Client: The target is small archaeal modifier protein 1 from Halobacteria: MEWKLFADLAEVAGSRTVRVDVDGDATVGDALDALVGAHPALESRVFGDDGELYDHINVLRNGEAAALGEATAAGDELALFPPVSGG

The starting design is an antibody Fv: VH: EVQLVESGGGLVQPGRSLRLSCTASGFTFTNRFMSWVRQAPGKGLEWVAEIIQNPYNYHTEYAESVKGRFTISRDDSKSIVYLQMNSLRTEDTALYYCTREPSIEDDIEPYGYDYMDVWGKGTTVTVSS VL: DIQMTQSPSSVSASVGDRVTITCRASQSIIGFLNWYQQKPGKAPKLLIYAASYLQSGVPSRFSGSGSGTDFTLTISSLQPEDFASYFCQQSFSLPWTFGGGTKVEME

The two are predicted to dock like this:
């Protein structure tokens, strides 16, 4: 499965997409841990000191908002992006 | 002053090659997305390719229309982006712009979005028999 | 690929007019939409990024709005230097794609 990254996250990773390999029963959170494992420089931009995902980071699975506990499937497209501006 | 200056355009026959250069000045060049965008005469804009440094090498992406024929590269010591254009076709005729995207080092708000904030004046490529 | 449909293709206007240009994406791009101005013989210049944020040095008569698929660029009171072509561009998914442009010309 593949992570889509934007702007500063893509800059830090050196790519707009990162493929990760996770087990068939992996959660979105497991895929995120795999992403950060492949690109450790992302850790401080994604997770706070408490190990929790920053509130301002949006996570999508196949174009829909996703919780970290949500199950994944092979071929999923995951994304991290900033909050939508305006209101 | 932030500047991007393209060079290397010209008139060439189909099937031939050209190498474009883009010299950057006035900003930190390393670890920043750089791109080429082209504009055919009297037509709209088409993104061509992008490049960024990663820990091992460079990451590149290409429009399908140029994949396999064009190669984007960069020399960070000289602050130059290149576009090697092989097997040129008449449909590659365009004004080629070098562009940059903002970086973490610019400290601009809001960040976390992608856009081309600086454009060069372009260099013209004409592919004609 | 995400298609960007821009309208109108041209508009004739006078100094002081309010001009509205629209841009529609073939799928949701959330708010990843940029606007560029291009004067004849010149390179494009960024006006607005992330749908609604003005680039530094851009006059406040320019504004952007929209999210999802429908976006608008507004010039509240057209000035002589605003006669130009305008392009929207999505930055949600590669390849980056541009609208076909809108030429704003003197009536």
């Amino acid at each position: 499965m593949e992570w889509k990254l934007f702007a500063d996250l893509a800059e830090v990773a050196g790519s707009r997409t990162v493929r990760v390999d996770v087990d068939g029963d992996a959660t979105v959170g497991d895929a995120l841990d795999a992403l950060v494992g492949a690109h450790p420089a992302l850790e401080s931009r994604v997770f706070g000191d408490d190990g929790e995902l920053y509130d301002h980071i949006n996570v999508l699975r196949n174009g829909e908002a996703a919780a970290l506990g949500e199950a994944t499937a092979a071929g999923d497209e995951l994304a991290l992006f900033p909050p939508v501006s305006g209101g | 002053e932030v500047q991007l200056v393209e060079s290397g355009g010209g008139l060439v026959q189909p099937g031939r090659s050209l190498r474009l250069s883009c010299t950057a000045s006035g900003f930190t060049f390393t670890n920043r997305f750089m791109s080429w965008v082209r504009q055919a005469p009297g037509k709209g804009l088409e993104w061509v390719a992008e490049i960024i440094q990663n820990p091992y090498n460079y990451h590149t992406e290409y429009a399908e229309s140029v994949k396999g024929r064009f190669t984007i590269s960069r020399d960070d010591s000289k602050s130059i982006v290149y576009l090697q254009m092989n097997s040129l076709r008449t449909e590659d005729t365009a004004l080629y712009y070098c562009t940059r995207e903002p970086s973490i080092e610019d400290d601009i708000e809001p960040y976390g979005y992608d856009y081309m904030d600086v454009w060069g004046k372009g260099t013209t490529v004409t592919v004609s028999s | 690929d995400i298609q960007m449909t821009q309208s109108p293709s041209s508009v004739s206007a006078s100094v002081g007019d309010r001009v509205t240009i629209t841009c529609r994406a073939s799928q949701s791009i959330i708010g990843f939409l940029n606007w560029y101005q291009q004067k004849p013989g010149k390179a494009p210049k960024l006006l607005i990024y992330a749908a609604s944020y003005l680039q530094s040095g851009v006059p406040s008569r320019f504004s952007g709005s929209g999210s999802g698929t429908d976006f608008t660029l507004t010039i509240s009171s057209l000035q002589p230097e605003d006669f130009a072509s305008y392009f929207c561009q999505q930055s949600f998914s590669l390849p980056w794609t541009f609208g076909g442009g809108t030429k704003v010309e003197m009536e």

How does it sit?

Consultant: The structures and binding outcomes here are all computed, not measured. H: and L: mark the binder's heavy and light chains, target residues have no prefix, and numbering is sequential along each chain.

The target's Arg16 forms salt bridges with H:Glu50, H:Glu101 and H:Asp114, flanked by H:Phe33, L:Leu94 and L:Trp96. In CDR-H3, H:Ser103 and H:Ile104 meet a helix carrying acidic Asp8 and Glu11. L:Ile30, L:Phe32 and L:Phe92 cover a hydrophobic patch of Phe6, Phe81 and Val84.

Client: Characterise the effect of H:Phe33Gln with L:Phe32Ile on binding.

Consultant: Very unfavourable: predicted binding suffers badly. H:Phe33 lies against Ala10 and Arg16, and L:Phe32 against Phe6 and Phe81. The mutant has no reliable pose, so lost aromatic packing is only a plausible cause.

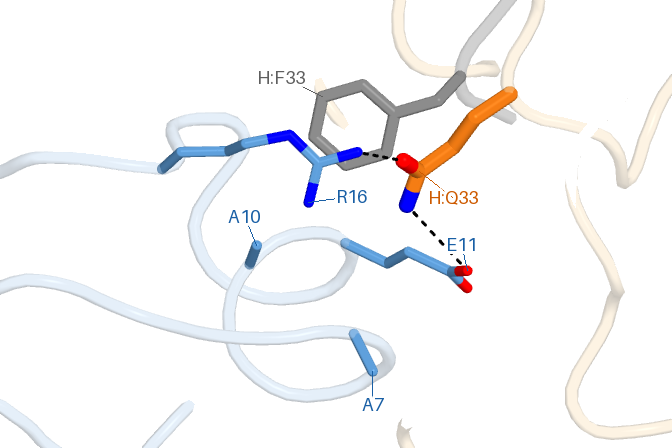
H:Phe33Gln, with the old side chain gray, the new one orange, and target Ala10, Glu11 and Arg16 blue. Only one of the repeated predictions is pictured each time, with dashes for its possible hydrogen bonds; the text counts only contacts that most of the models share.

Client: Would H:Ile104His with L:Phe32Val strengthen the grip?

Consultant: No, it weakens the modelled grip. The histidine keeps the contacts with Asp8 and Glu11 but loses Arg45. The valine reaches Phe81 but not Phe6, probably being too small to span both rings.

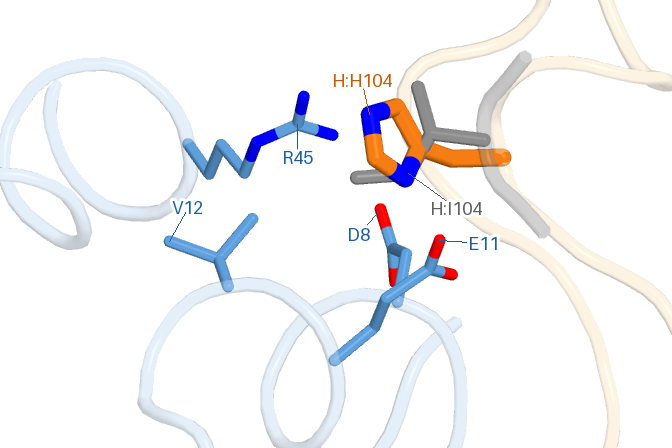
H:Ile104His beside target Asp8, Glu11 and Arg45.

Client: Rate H:Phe33Leu with H:Tyr113Phe.

Consultant: Harmful, the predictions suggest. The leucine loses Ala10 and only grazes Arg16. Without its hydroxyl, H:Phe113 rests on Pro82 and Val84 instead of hydrogen bonding to the backbone of Pro83 and Ser85.

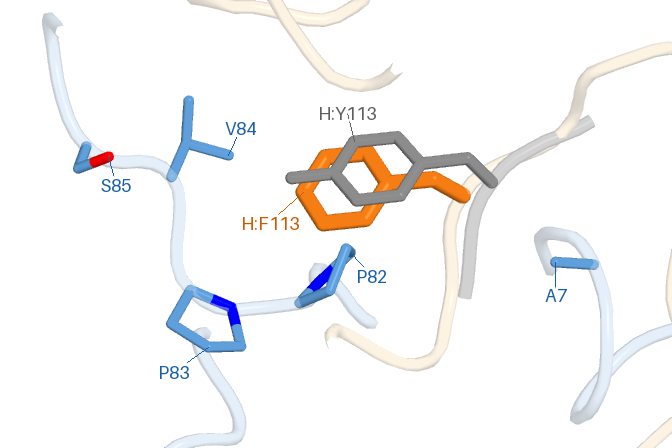
H:Tyr113Phe beside target Pro82, Pro83, Val84 and Ser85.

Client: How does the mutant with H:His59Ser, H:Ile104Asp, H:Gly112Met and L:Trp96Tyr rank against the running best?

Consultant: Below it in predicted binding. H:Asp104 replaces packing with a negative charge near Asp8 and Glu11, suggesting repulsion. H:Ser59 largely loses Ser15, H:Met112 only brushes Ala7 and Asp8, and L:Tyr96 trades packing against Arg16 for a hydrogen bond. Their effects cannot be separated.

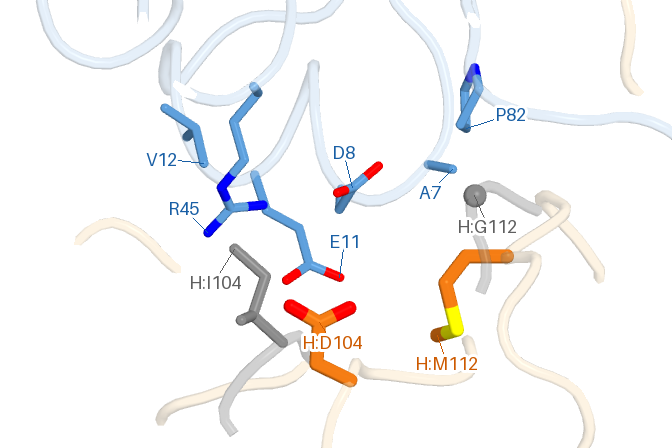
H:Ile104Asp and H:Gly112Met beside target Ala7, Asp8 and Glu11.

Client: What are H:Ser103Glu and H:Tyr111Phe likely to do to binding?

Consultant: They are expected to diminish it. H:Phe111 gains packing against Pro82 and Pro83, but H:Glu103 loses the serine's hydrogen bond to Glu11, and neighbouring H:Ile104 loses its own. The acidic helix may disfavour another carboxylate here.

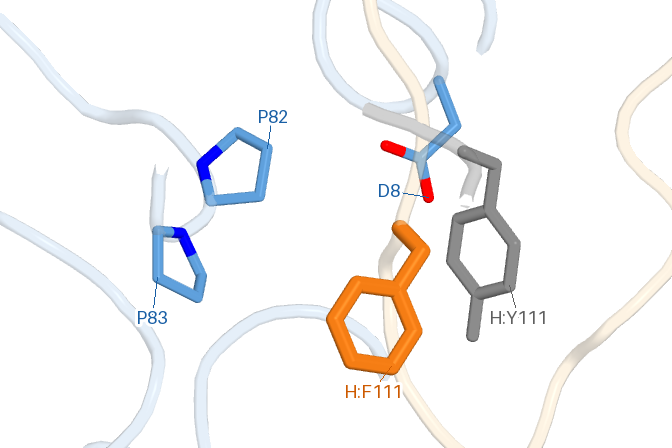
H:Tyr111Phe beside target Asp8, Pro82 and Pro83.

Client: Characterise the effect of L:Phe92Glu with L:Trp96Asp.

Consultant: Strongly unfavourable for computed binding. The rings that cover Phe6 and Arg16 are gone, and no dependable pose emerges. An acid might seem a good partner for Arg16, but it apparently cannot make up for both rings.

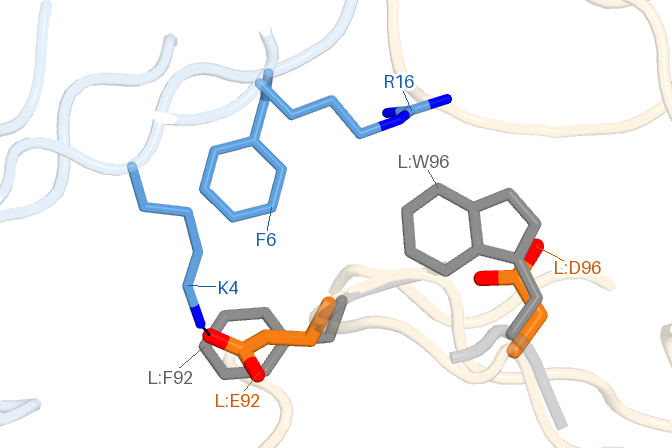
L:Phe92Glu and L:Trp96Asp beside target Lys4, Phe6 and Arg16.

Client: Would H:Tyr111Trp with L:Ile30Leu tighten the hold?

Consultant: No, the predicted hold weakens. The tryptophan swaps a glancing contact with Asp8 for one with Pro82. The leucine keeps Phe81 but loses Val84, perhaps because it branches differently.

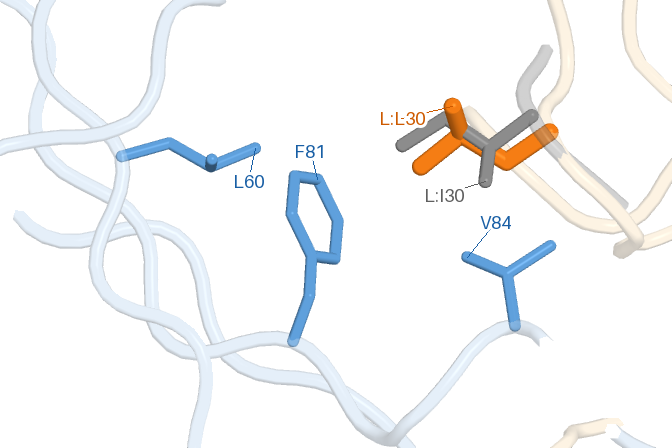
L:Ile30Leu beside target Leu60, Phe81 and Val84.

Client: Rate H:Gly112Phe, H:Tyr113Val, H:Asp114Tyr and L:Ser91Trp together.

Consultant: Very harmful, by prediction, and the mutant cannot be placed reliably. It removes the side chains that bond to Arg16 and to the backbone of Ala7, Pro83 and Ser85. Large rings replacing small residues near Phe6 may also crowd the interface.

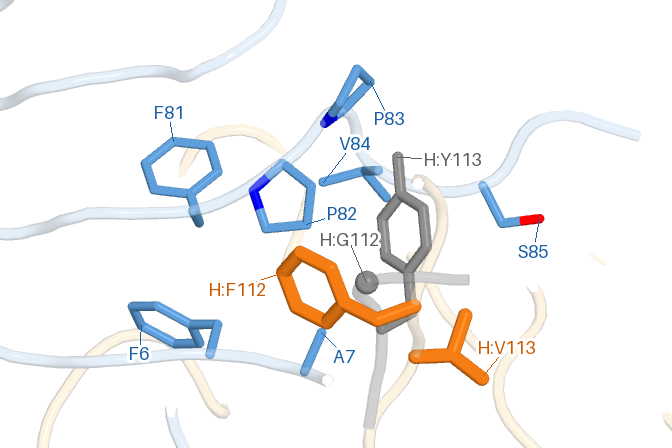
H:Gly112Phe and H:Tyr113Val beside target Phe6, Pro82, Pro83 and Ser85.

Client: Where does the mutant with H:Asn31Asp, H:Ile104Glu, H:Asp114Glu and L:Ser91Asn rank?

Consultant: Far below the running best, still the starting design, in modelled binding. Its pose is uncertain. Plausibly, the new acids near Glu11 are repelled, while the longer H:Glu114 fits less well between Ala7 and Arg16.

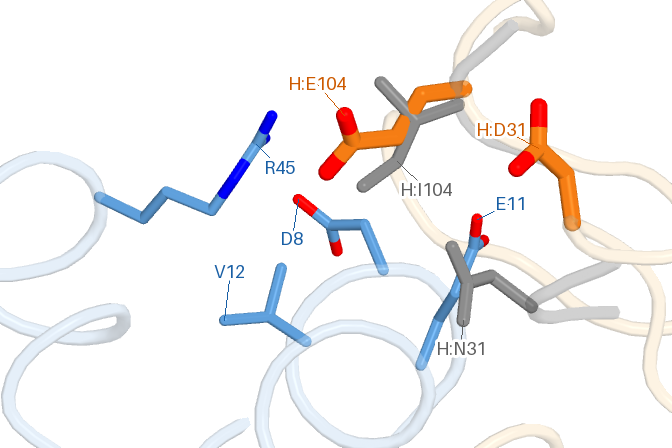
H:Ile104Glu and H:Asn31Asp laid onto the earlier design's pose, beside target Asp8, Glu11 and Arg45.

Client: What are H:Glu105Tyr, L:Tyr53Ser, L:Ser91Val and L:Leu94Asp likely to do?

Consultant: They are predicted to enhance binding, and all four carry forward into the running best. L:Ser53 hydrogen bonds to the Gly86 backbone, where the tyrosine leans on Ser85. H:Tyr105 only skims Glu11, but removes an acid near that helix. L:Asp94 hardly contacts Arg16, though its charge may suit it, and L:Val91 stays marginal at Phe6. Elsewhere, L:Phe32 gains Val84 and L:Ser93 bonds to Lys4. No single mutation can take the credit.

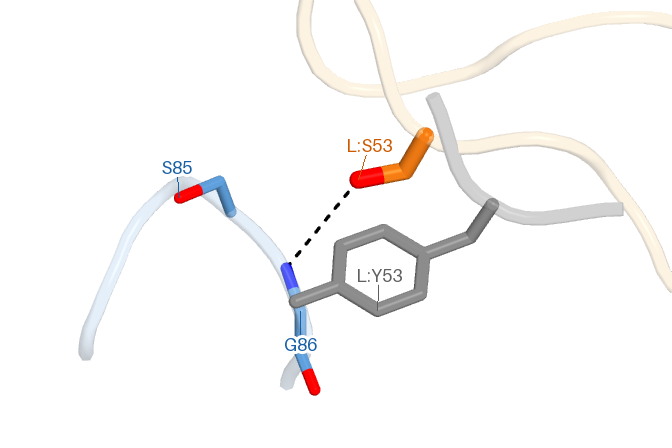
L:Tyr53Ser beside target Ser85 and Gly86.

Client: Characterise the effect of H:Phe33Tyr with H:Tyr111His.

Consultant: Unfavourable: predicted binding suffers. H:Tyr33 keeps Arg16 but loses Ala10. In the running best, H:Tyr111 now lies against Ala7 and Asp8 and bonds to the Ala7 backbone, whereas histidine makes no lasting contact.

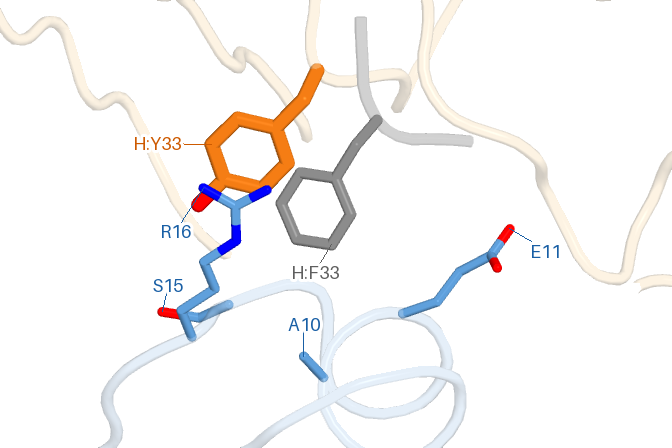
H:Phe33Tyr beside target Ala10, Glu11 and Arg16.

Client: Would H:Ile104Pro with L:Ser53Phe strengthen the grip?

Consultant: No, the computed grip is far weaker. Proline keeps Asp8 but loses both packing and the backbone hydrogen bond with Glu11, consistent with its lack of an amide hydrogen. L:Phe53 exchanges the Gly86 bond for packing against Ser85.

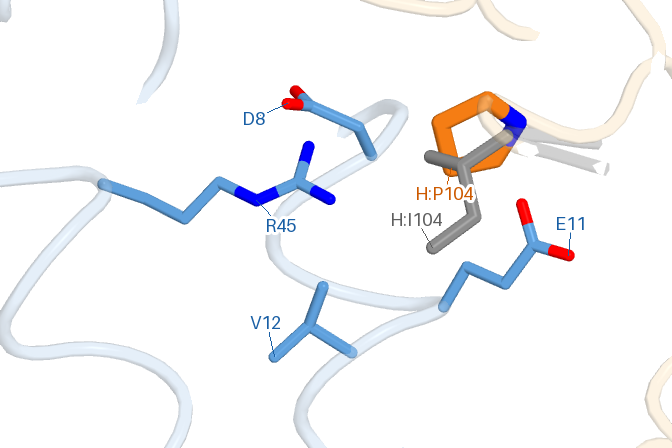
H:Ile104Pro beside target Asp8 and Glu11.

Client: Rate H:Pro110Tyr with L:Phe92Asp.

Consultant: Very harmful in the predictions, with no trustworthy pose. H:Pro110 has no stable contact to lose, but L:Phe92 covers Phe6 and bonds to Lys4 through its backbone. Aspartate is probably a poor match for that hydrophobic surface.

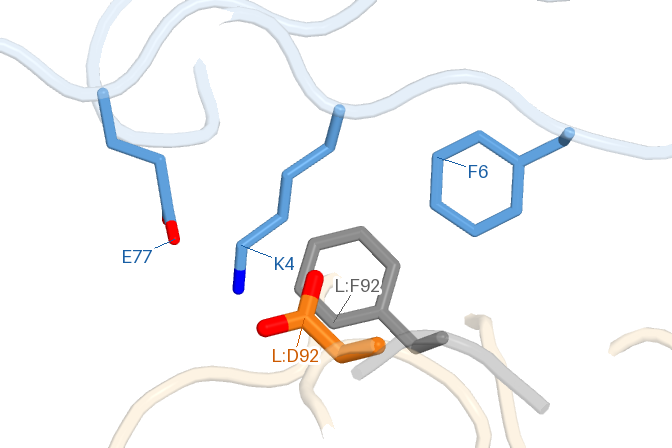
L:Phe92Asp beside target Lys4, Phe6 and Glu77.

Client: How does H:Pro110Ser with L:Asp94Tyr rank against the running best?

Consultant: Far below it in predicted binding, without a settled pose. The contacts do not explain this, since the proline has no steady partner and the aspartate only grazes Arg16. Lost charge or added bulk near that arginine is a guess.

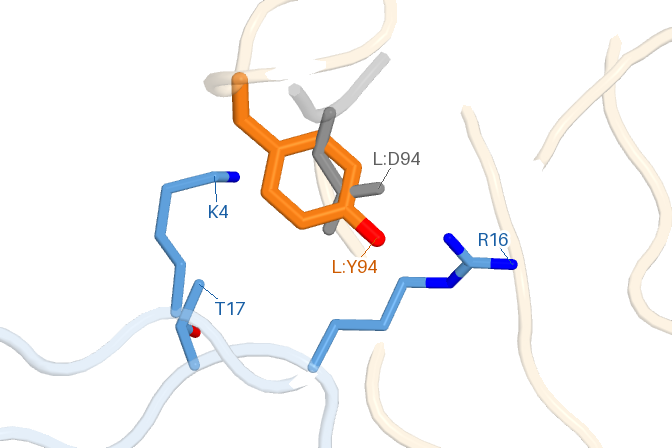
L:Asp94Tyr beside target Lys4, Arg16 and Thr17.

Client: What are H:Glu50Asp, H:His59Trp, H:Asp114Ile and L:Ser53Thr likely to do?

Consultant: They are expected to diminish binding sharply. One acidic partner of Arg16 is shortened and another removed, while the residues facing Ser15 and Gly86 grow. Disrupted salt bridges are a reasonable suspect, but there is no reliable pose to confirm it.

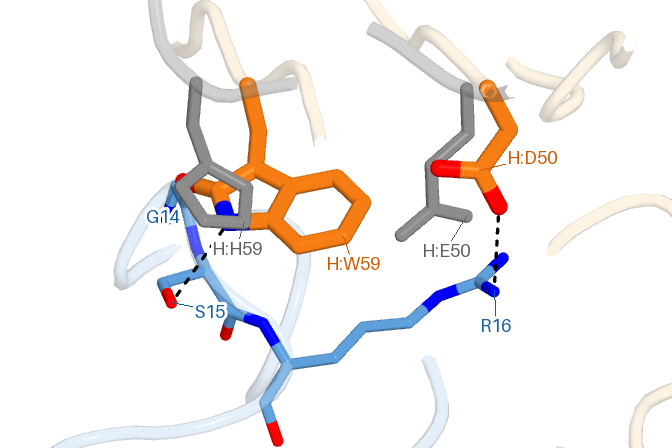
H:His59Trp and H:Glu50Asp beside target Gly14, Ser15 and Arg16.

Client: Characterise the effect of H:Pro110Asp with H:Tyr115Gly.

Consultant: Favourable: predicted binding improves, and this mutant becomes the running best. Direct contacts explain little. Neither old residue steadily touches the target, nor does H:Gly115, and H:Asp110 just brushes Asp8 and Arg45. The loop may settle differently: H:Phe33 gains Glu11 and Gly14, while H:Ile52 and H:Ile104 stop packing against Glu11 and L:Ser93 loses its Lys4 bond.

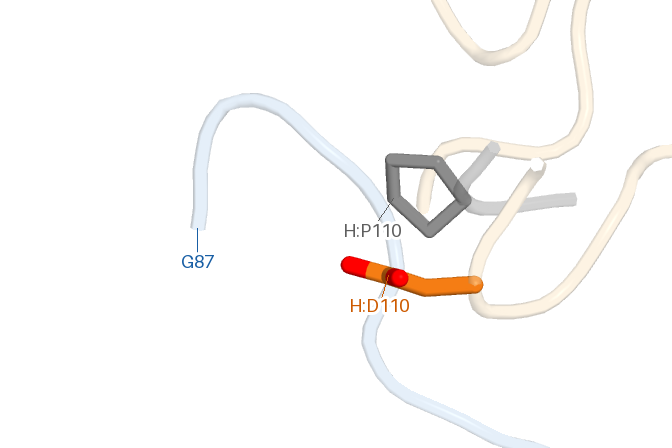
H:Pro110Asp with target Gly87.

Client: Would H:Ile104Asn, L:Gly31Asn, L:Phe32Val and L:Trp96Tyr strengthen the grip?

Consultant: No, the modelled grip weakens greatly, and the pose is unresolved. H:Ile104 turns polar beside Asp8, a side chain appears near Val84, and the residues covering the Phe6 patch and Arg16 shrink. Packing probably suffers in several places.

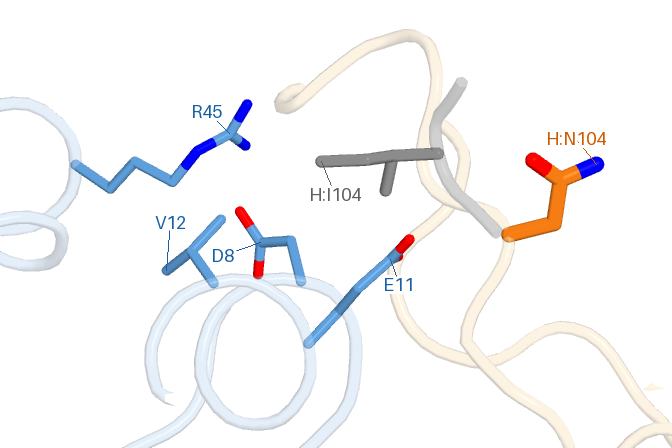
H:Ile104Asn laid onto the earlier design's pose, beside target Asp8, Glu11 and Arg45.

Client: Which design is best overall?

Consultant: The one carrying H:Glu105Tyr, H:Pro110Asp, H:Tyr115Gly, L:Tyr53Ser, L:Ser91Val and L:Leu94Asp. It is predicted to bind far better than the start, with a confidently modelled interface.

Its sequence is: VH: EVQLVESGGGLVQPGRSLRLSCTASGFTFTNRFMSWVRQAPGKGLEWVAEIIQNPYNYHTEYAESVKGRFTISRDDSKSIVYLQMNSLRTEDTALYYCTREPSIYDDIEDYGYDGMDVWGKGTTVTVSS VL: DIQMTQSPSSVSASVGDRVTITCRASQSIIGFLNWYQQKPGKAPKLLIYAASSLQSGVPSRFSGSGSGTDFTLTISSLQPEDFASYFCQQVFSDPWTFGGGTKVEME

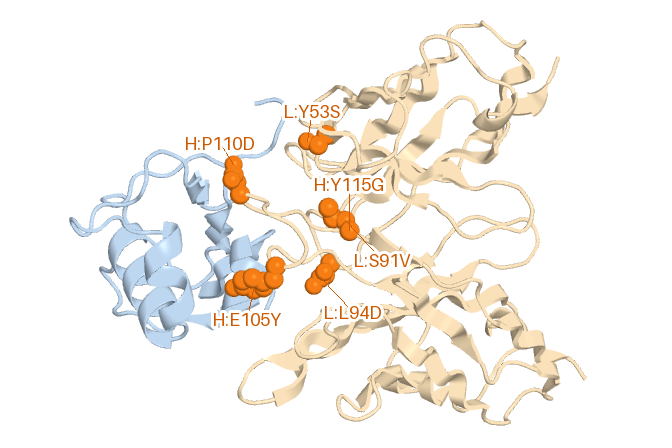
The final complex, with the target pale blue, the binder pale orange, and side chains that differ from the start as orange spheres.

Client: What does this target want from a binder?

Consultant: The predictions favour surrounding Arg16 with both acids and rings: H:Glu50, H:Glu101 and H:Asp114 for salt bridges, and H:Phe33 and L:Trp96 for packing. Over Phe6, Phe81 and Val84, they favour hydrophobic cover from L:Ile30, L:Phe32 and L:Phe92.

At the acidic helix they favour uncharged residues. H:Ser103 and the H:Ile104 backbone bond to Glu11, H:Tyr105 rests against it, and H:Tyr111 spans Asp8, His56, Pro82 and Pro83. Small, polar L:Ser53 suits the target's tail, bonding to Ser85 in the final model.

They disfavour mutants that remove the central rings, disturb the partners of Arg16, put acids in place of H:Ser103 or H:Ile104, or replace the latter with proline. The gains come from changes around the rim with the core intact. Because every mutant combines mutations, each preference at a single position remains an inference.